# Side-chain changes in a minibinder against a DUF1488 protein

The surface covered by the binder lay on a DUF1488 domain-containing protein from Hyphomicrobiales. It took in a strand near the target's C-terminus, the tail beyond it and neighbouring helices, and it mixed hydrophobic side chains with several arginines.

Target sequence: MKLEAIETNYTDVLDGVAFSMGCAGMRVVVIVTNEALVRMGLPMEDARRDPFLKEHLPLWQEIASAKFERGNYENRGSRVRILPRDLALVQFSRAS

The 72-residue starting binder: MEIYELKITLLARKDGKLKFETVTVRFPAGSSLEEILEKIAREFRKKGVKLNPAFSEAAAFVKEIWEWLQSQ

Predicted starting complex, target first:
């Protein structure tokens, strides 16, 4: 099953910044973890953090969807975490 | 001869700013892993991207894909 984009806002949570996606009418919480944010040089107090997150929402959604499709989720599919290792995305295809 | 394509997106620091940078490399079947990784590194260097821990994660994925191709 695929995650779908829904209307959402970012919310600060204990372990990162959360937003929502949908799956079959159910809410899935996606957390960009503090560890991932620190890897990017964007600790909690950095003023560049919120604009950066907003600018790249589609990328966060793409990362979360890929993880969800692989079953790499928590809490029976209701939560997906974006970790430091998820900051690299590799897509493979046949060109000819 | 088959031609394969990899599209690699990394979070990187460029000119003091964090940015997601994307490169595309193409390679024929039979390319060595070293050749593919060097192509990727060259494309990122053209964009001014310094190698960083995210590249190591991407390289591990590319290695897994390459190993899968060898087993076909």

All structures and binding outcomes here were computational estimates, and none was measured. Each mutant was made from the best design so far and compared with it. Changed residues always belonged to the binder.

## Mutant 1

Ile3 to Pro and Leu6 to Met in the first strand, with Leu18 to Ala in the second, were predicted to be neutral. Neither the starting design nor this mutant could be placed reliably on the target, so there were no contacts to interpret.

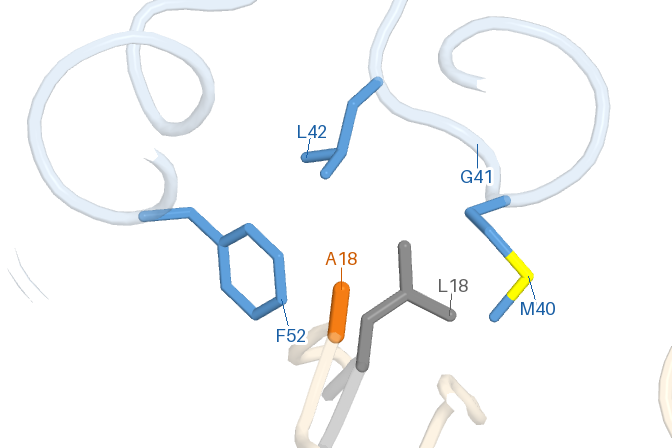
Leu18 to Ala near target Met40, Leu42 and Phe52, with the old side chain gray, the new one orange and target residues blue. Only one of the repeated predictions is pictured each time, with dashes for its possible hydrogen bonds; a bond that most other predictions lack is treated as absent in the text.

## Mutant 2

Arg13 to Gln, Leu18 to Asp and Arg26 to Ala were expected to leave binding about the same. Together they made the strands more negative, but the binder's position remained uncertain.

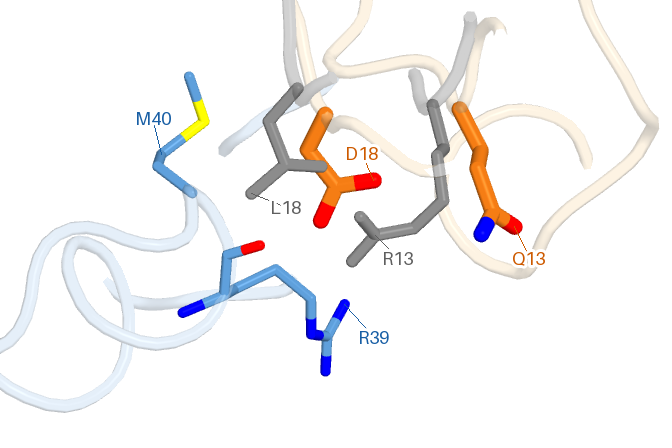
Leu18 to Asp and Arg13 to Gln, with target Arg39 and Met40.

## Mutant 3

Met1 to Ile at the N-terminus, Leu6 to Asp and Trp68 to Ile in the second helix were expected to hurt. Charging a hydrophobic strand position or removing a large ring could have been costly, but no dependable model of the complex showed why.

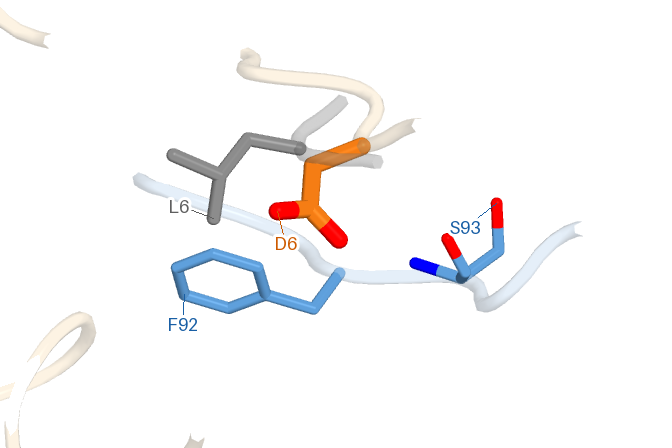
Leu6 to Asp beside target Phe92 and Ser93.

## Mutant 4

Leu18 to Val alone was predicted to be neutral. Valine generally suits strands, yet the binder still had no well-defined placement.

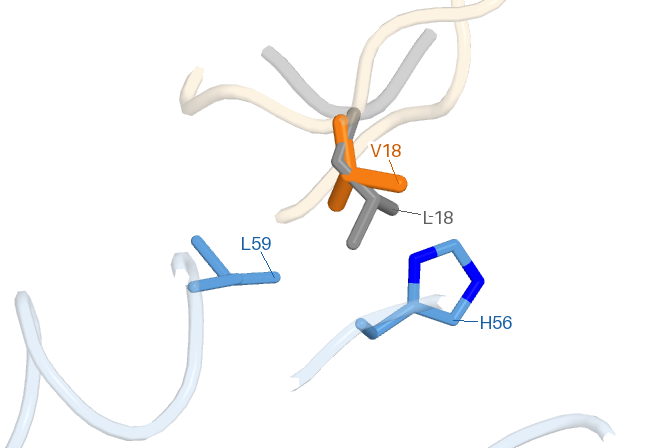
Leu18 to Val near target His56 and Leu59.

## Mutant 5

Tyr4 to Thr, Leu10 to Phe and Leu11 to Met, all in the first strand, were predicted to diminish binding. No trustworthy contacts accounted for this, and the starting design remained the best so far.

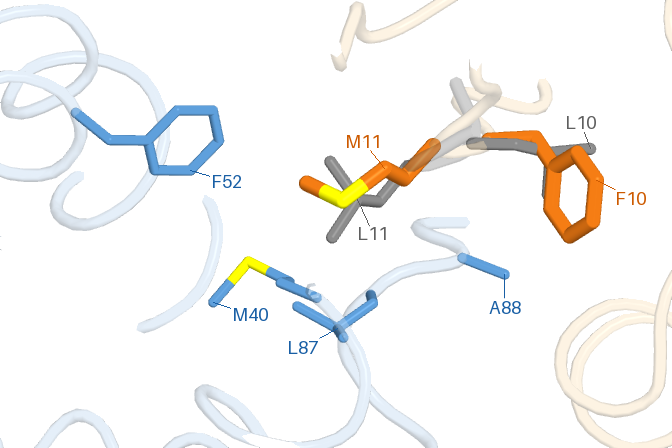
Leu11 to Met and Leu10 to Phe, with target Met40, Phe52, Leu87 and Ala88.

## Mutant 6

With Phe61 to Met in the second helix, the design was expected to be a stronger binder. A well-defined complex now appeared, in which Met61 rested against the target's Arg85, Ala88 and Val90. Flexible methionine probably fitted this spot better than a rigid ring. The change was carried forward.

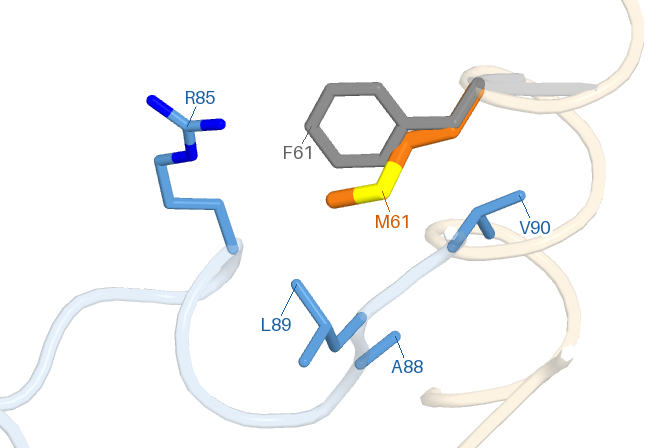
Phe61 to Met against target Arg85, Ala88, Leu89 and Val90.

## Mutant 7

Ile8 to Val in the first strand was predicted to be neutral. Both side chains lay against the target's Val90, so the extra carbon of isoleucine seemed dispensable. Contacts elsewhere shifted without net benefit, and the change was set aside.

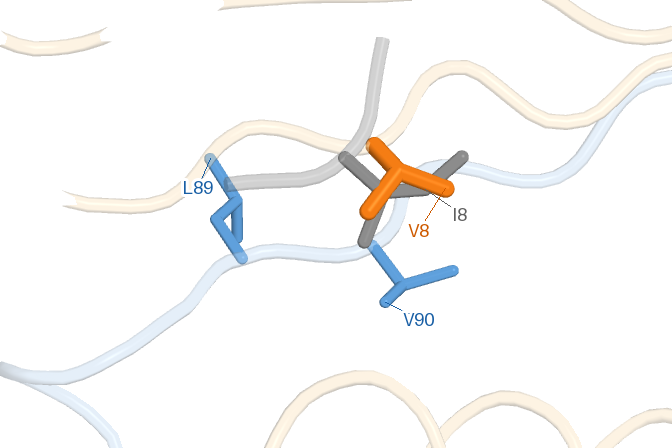
Ile8 to Val beside target Leu89 and Val90.

## Mutant 8

Leu18 to His, Phe20 to Trp and Met61 to Ile were expected to make little difference. Leu18 had touched the target's Met40, Phe52, His56 and Leu59; histidine kept only the last two, hydrogen bonding to His56. Trp20 met target Ile63 as phenylalanine had, while Ile61 retained only Val90. The packing lost was apparently either minor or offset within the combination.

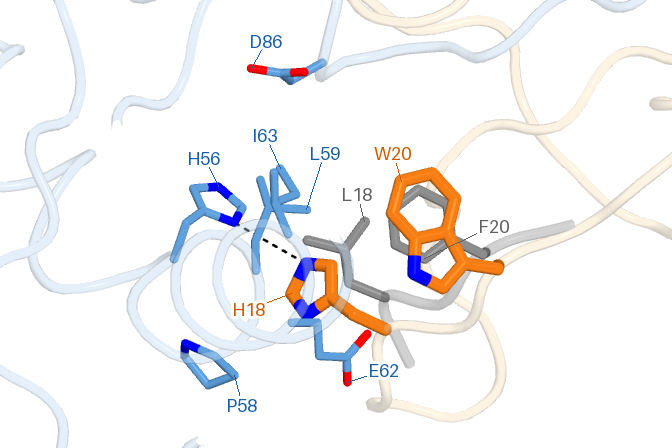
Leu18 to His and Phe20 to Trp, with target His56, Leu59 and Ile63.

## Mutant 9

Leu11 to Arg was predicted to be deleterious. Leucine had nestled among the target's Leu59, Trp60 and Leu87, with a backbone hydrogen bond to Leu87. With arginine the complex became uncertain, probably because this hydrophobic patch could not accommodate a long, charged side chain.

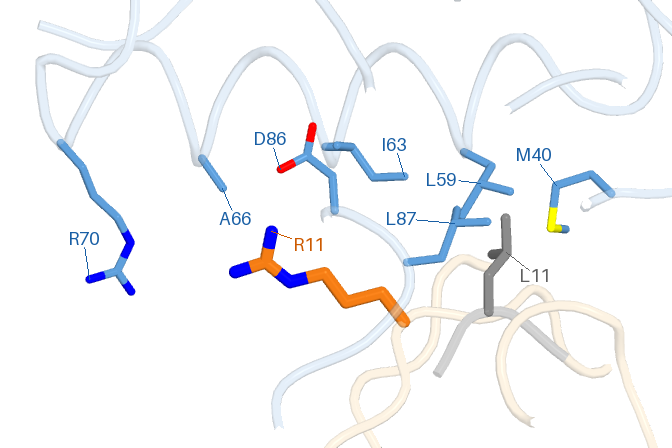
Leu11 to Arg among target Met40, Leu59, Ile63 and Leu87.

## Mutant 10

Leu10 to Trp, Phe20 to Ile and Ala54 to Val in the second helix were expected to yield a weaker binder. The original residues had contacted the target's Ala88, Ile63 and Leu87, respectively, and the mutant lacked a reliable placement. Crowding at positions 10 or 54 and loss of the ring at 20 were all plausible causes.

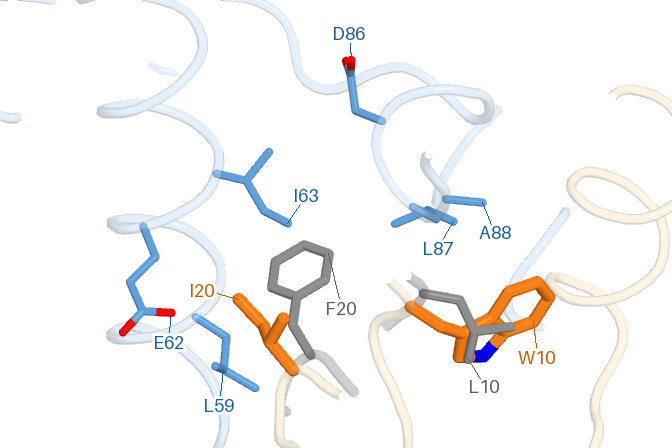
Phe20 to Ile and Leu10 to Trp, with target Leu59, Ile63, Leu87 and Ala88.

## Mutant 11

Pro53 to Ala in the second helix was predicted to be neutral. Proline had leaned on the target's Arg39, which alanine only grazed, suggesting that this packing contributed little.

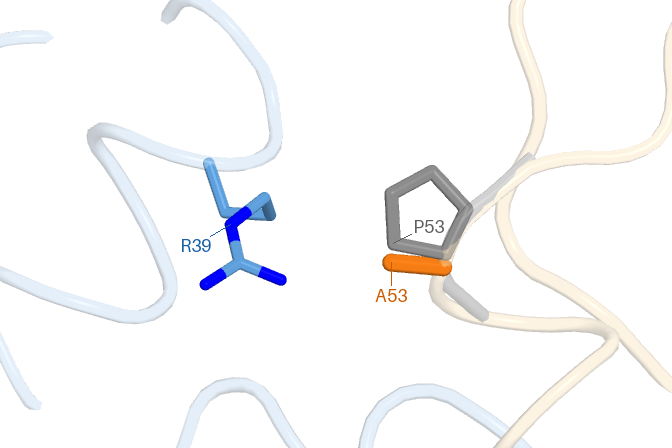
Pro53 to Ala next to target Arg39.

## Mutant 12

Glu57 to Asn, in the same helix, was expected neither to help nor to hurt. Glutamate had formed a salt bridge with the target's Arg39 and touched Pro84. Asparagine instead hydrogen bonded to the Pro84 backbone and lay against Arg85, so the salt bridge appeared replaceable.

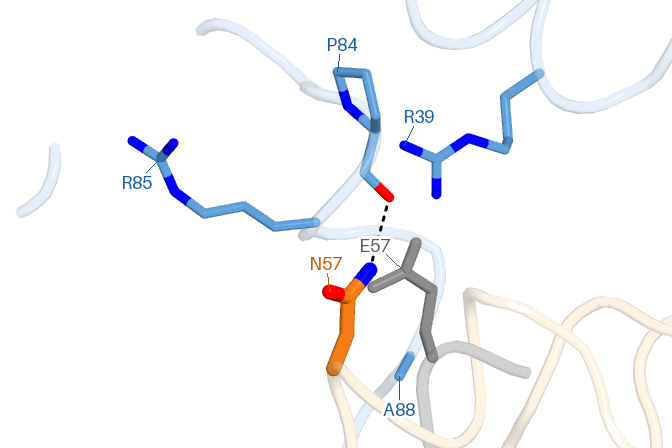
Glu57 to Asn, with target Arg39, Pro84, Arg85 and Ala88.

## Mutant 13

Ile8 to Trp was predicted to diminish binding. Isoleucine had sat against the target's Val90, whereas the mutant could not be docked with confidence. Since valine had been tolerated here, the bulky indole probably lacked room.

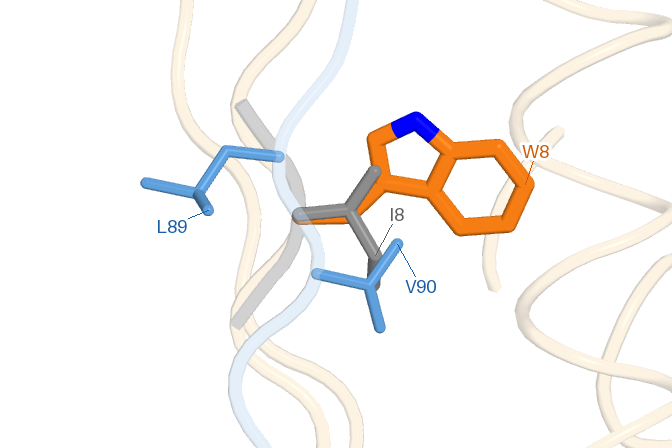
Ile8 to Trp beside target Leu89 and Val90.

## Mutant 14

Glu2 to Leu in the N-terminal loop, Leu6 to Asn and Ala54 to Thr were expected to hurt. Glu2 had made a salt bridge with the target's Arg94, Leu6 had covered Phe92, and Ala54 had touched Leu87. The mutant's placement was unreliable. Lost charge pairing, a polar group facing an aromatic ring, or crowding could each have contributed. The design with Met61 remained the best so far.

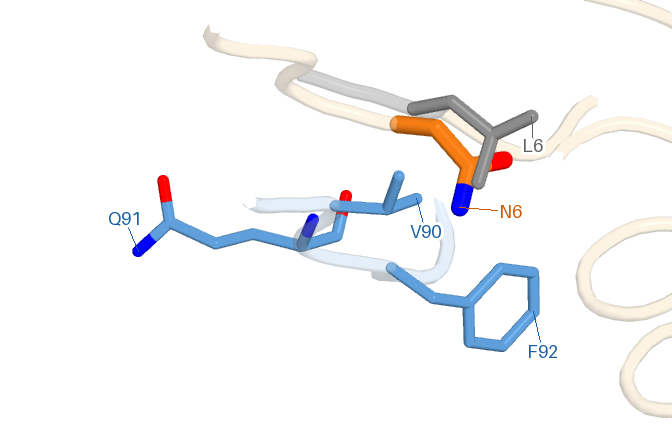
Leu6 to Asn near target Val90, Gln91 and Phe92.

## Mutant 15

Ile8 to Val, Pro53 to Gly and Glu57 to Val were together expected to give a far stronger binder. Val8 kept the contact with target Val90. Where proline had packed against target Arg39, Gly53 made a backbone-to-backbone hydrogen bond with it. Val57 gave up the salt bridge but lay against target Pro84 and Ala88. Elsewhere, the binder's Arg13, Leu18 and Met61 gained contacts with Phe52, Trp60 and Leu89, respectively.

Glycine may have allowed a closer approach while valine added hydrophobic packing. Val8 alone had been neutral and the other two were not tested singly, so the credit could not be divided. All three were carried forward.

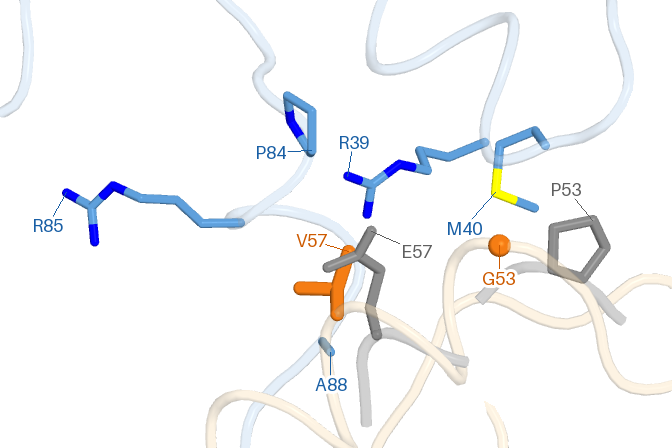
Glu57 to Val and Pro53 to Gly, with target Arg39, Pro84 and Ala88.

## Mutant 16

Val8 to Phe, Phe20 to Val and Ala41 to Glu in the first helix were predicted to be strongly deleterious, and the complex lost its definition. Val8 had contacted the target's Val90, Phe20 had covered Leu59 and Ile63, and Ala41 had made no consistent contact. A ring at position 8 echoed the suspected crowding by tryptophan, and valine at 20 may have been too short, though neither change was isolated.

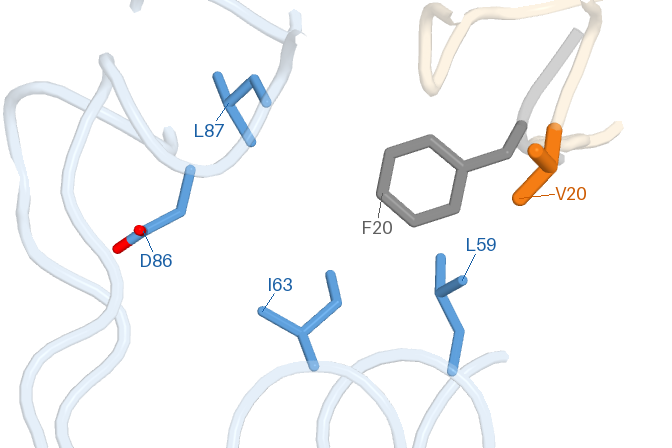
Phe20 to Val, with target Leu59, Ile63 and Leu87.

## Mutant 17

Glu5 to Gln and Leu10 to Ile in the first strand, with Ser56 to Asp in the second helix, were predicted to boost binding. Gln5 kept the backbone pairing with target Ser93 but lost glutamate's additional hydrogen bond to it. Before and after, position 10 only brushed target Leu87 and Ala88, and position 56 only brushed Arg39. Binder Ala54 gained contact with Leu87, while Glu2, Arg13 and Leu18 lost some interactions. These contacts did not clearly explain the gain. All three changes were kept.

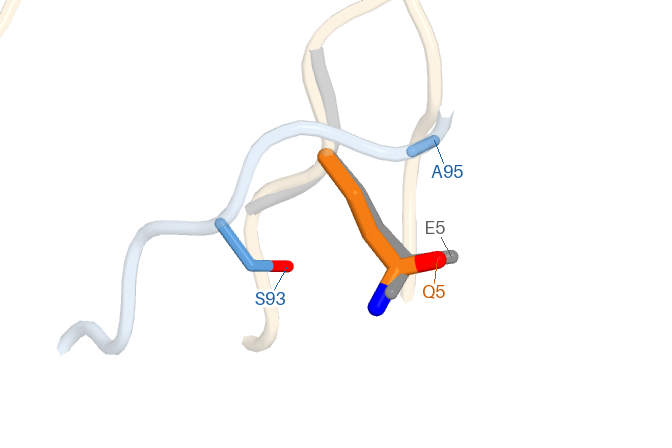
Glu5 to Gln beside target Ser93 and Ala95.

## What the target favored

Mutant 17 was the best design overall and was expected to be a far stronger binder than the start. It carried Gln5, Val8, Ile10, Gly53, Asp56, Val57 and Met61.

Final sequence: MEIYQLKVTILARKDGKLKFETVTVRFPAGSSLEEILEKIAREFRKKGVKLNGAFDVAAAMVKEIWEWLQSQ

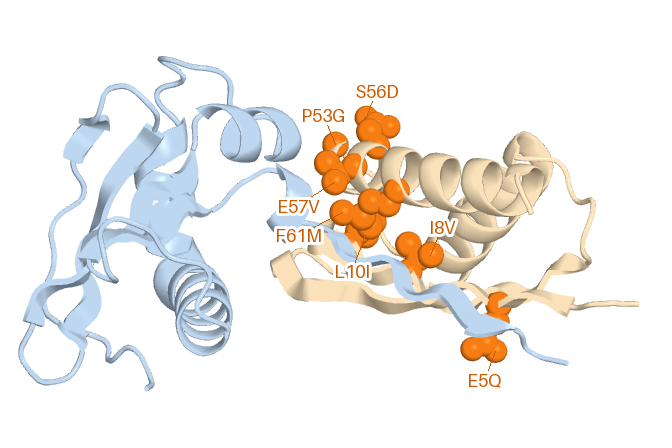
The final complex, with the target pale blue, the binder pale orange and side chains differing from the start as orange spheres.

The predictions favored a binder strand paired along the target's C-terminal stretch. The backbones of Ile3, Gln5, Lys7, Thr9 and Leu11 bonded to target Ala95, Ser93, Gln91, Leu89 and Leu87, respectively, and Glu2 formed a salt bridge with Arg94.

Hydrophobic side chains carried much of the remaining modelled interface. Binder Leu11, Leu18 and Phe20 covered the helical patch around target Met40, Leu59, Ile63 and Leu87. Val8, Met61, Val62 and Ile65 surrounded target Val90, while Tyr4, Leu6, Ile65, Trp68 and Leu69 gathered on Phe92. The predictions preferred leucine at 11, a compact branched residue at 8 and an aliphatic one at 61. In combination, they also favored glycine at 53 and valine at 57, near target Arg39 and Pro84.

The clearest things to avoid were arginine at 11, tryptophan at 8 and phenylalanine at 61. On weaker evidence from combined changes, the predictions also disfavored polar residues at 6, aromatic ones at 10, loss of the ring at 20 and branched side chains in place of Ala54.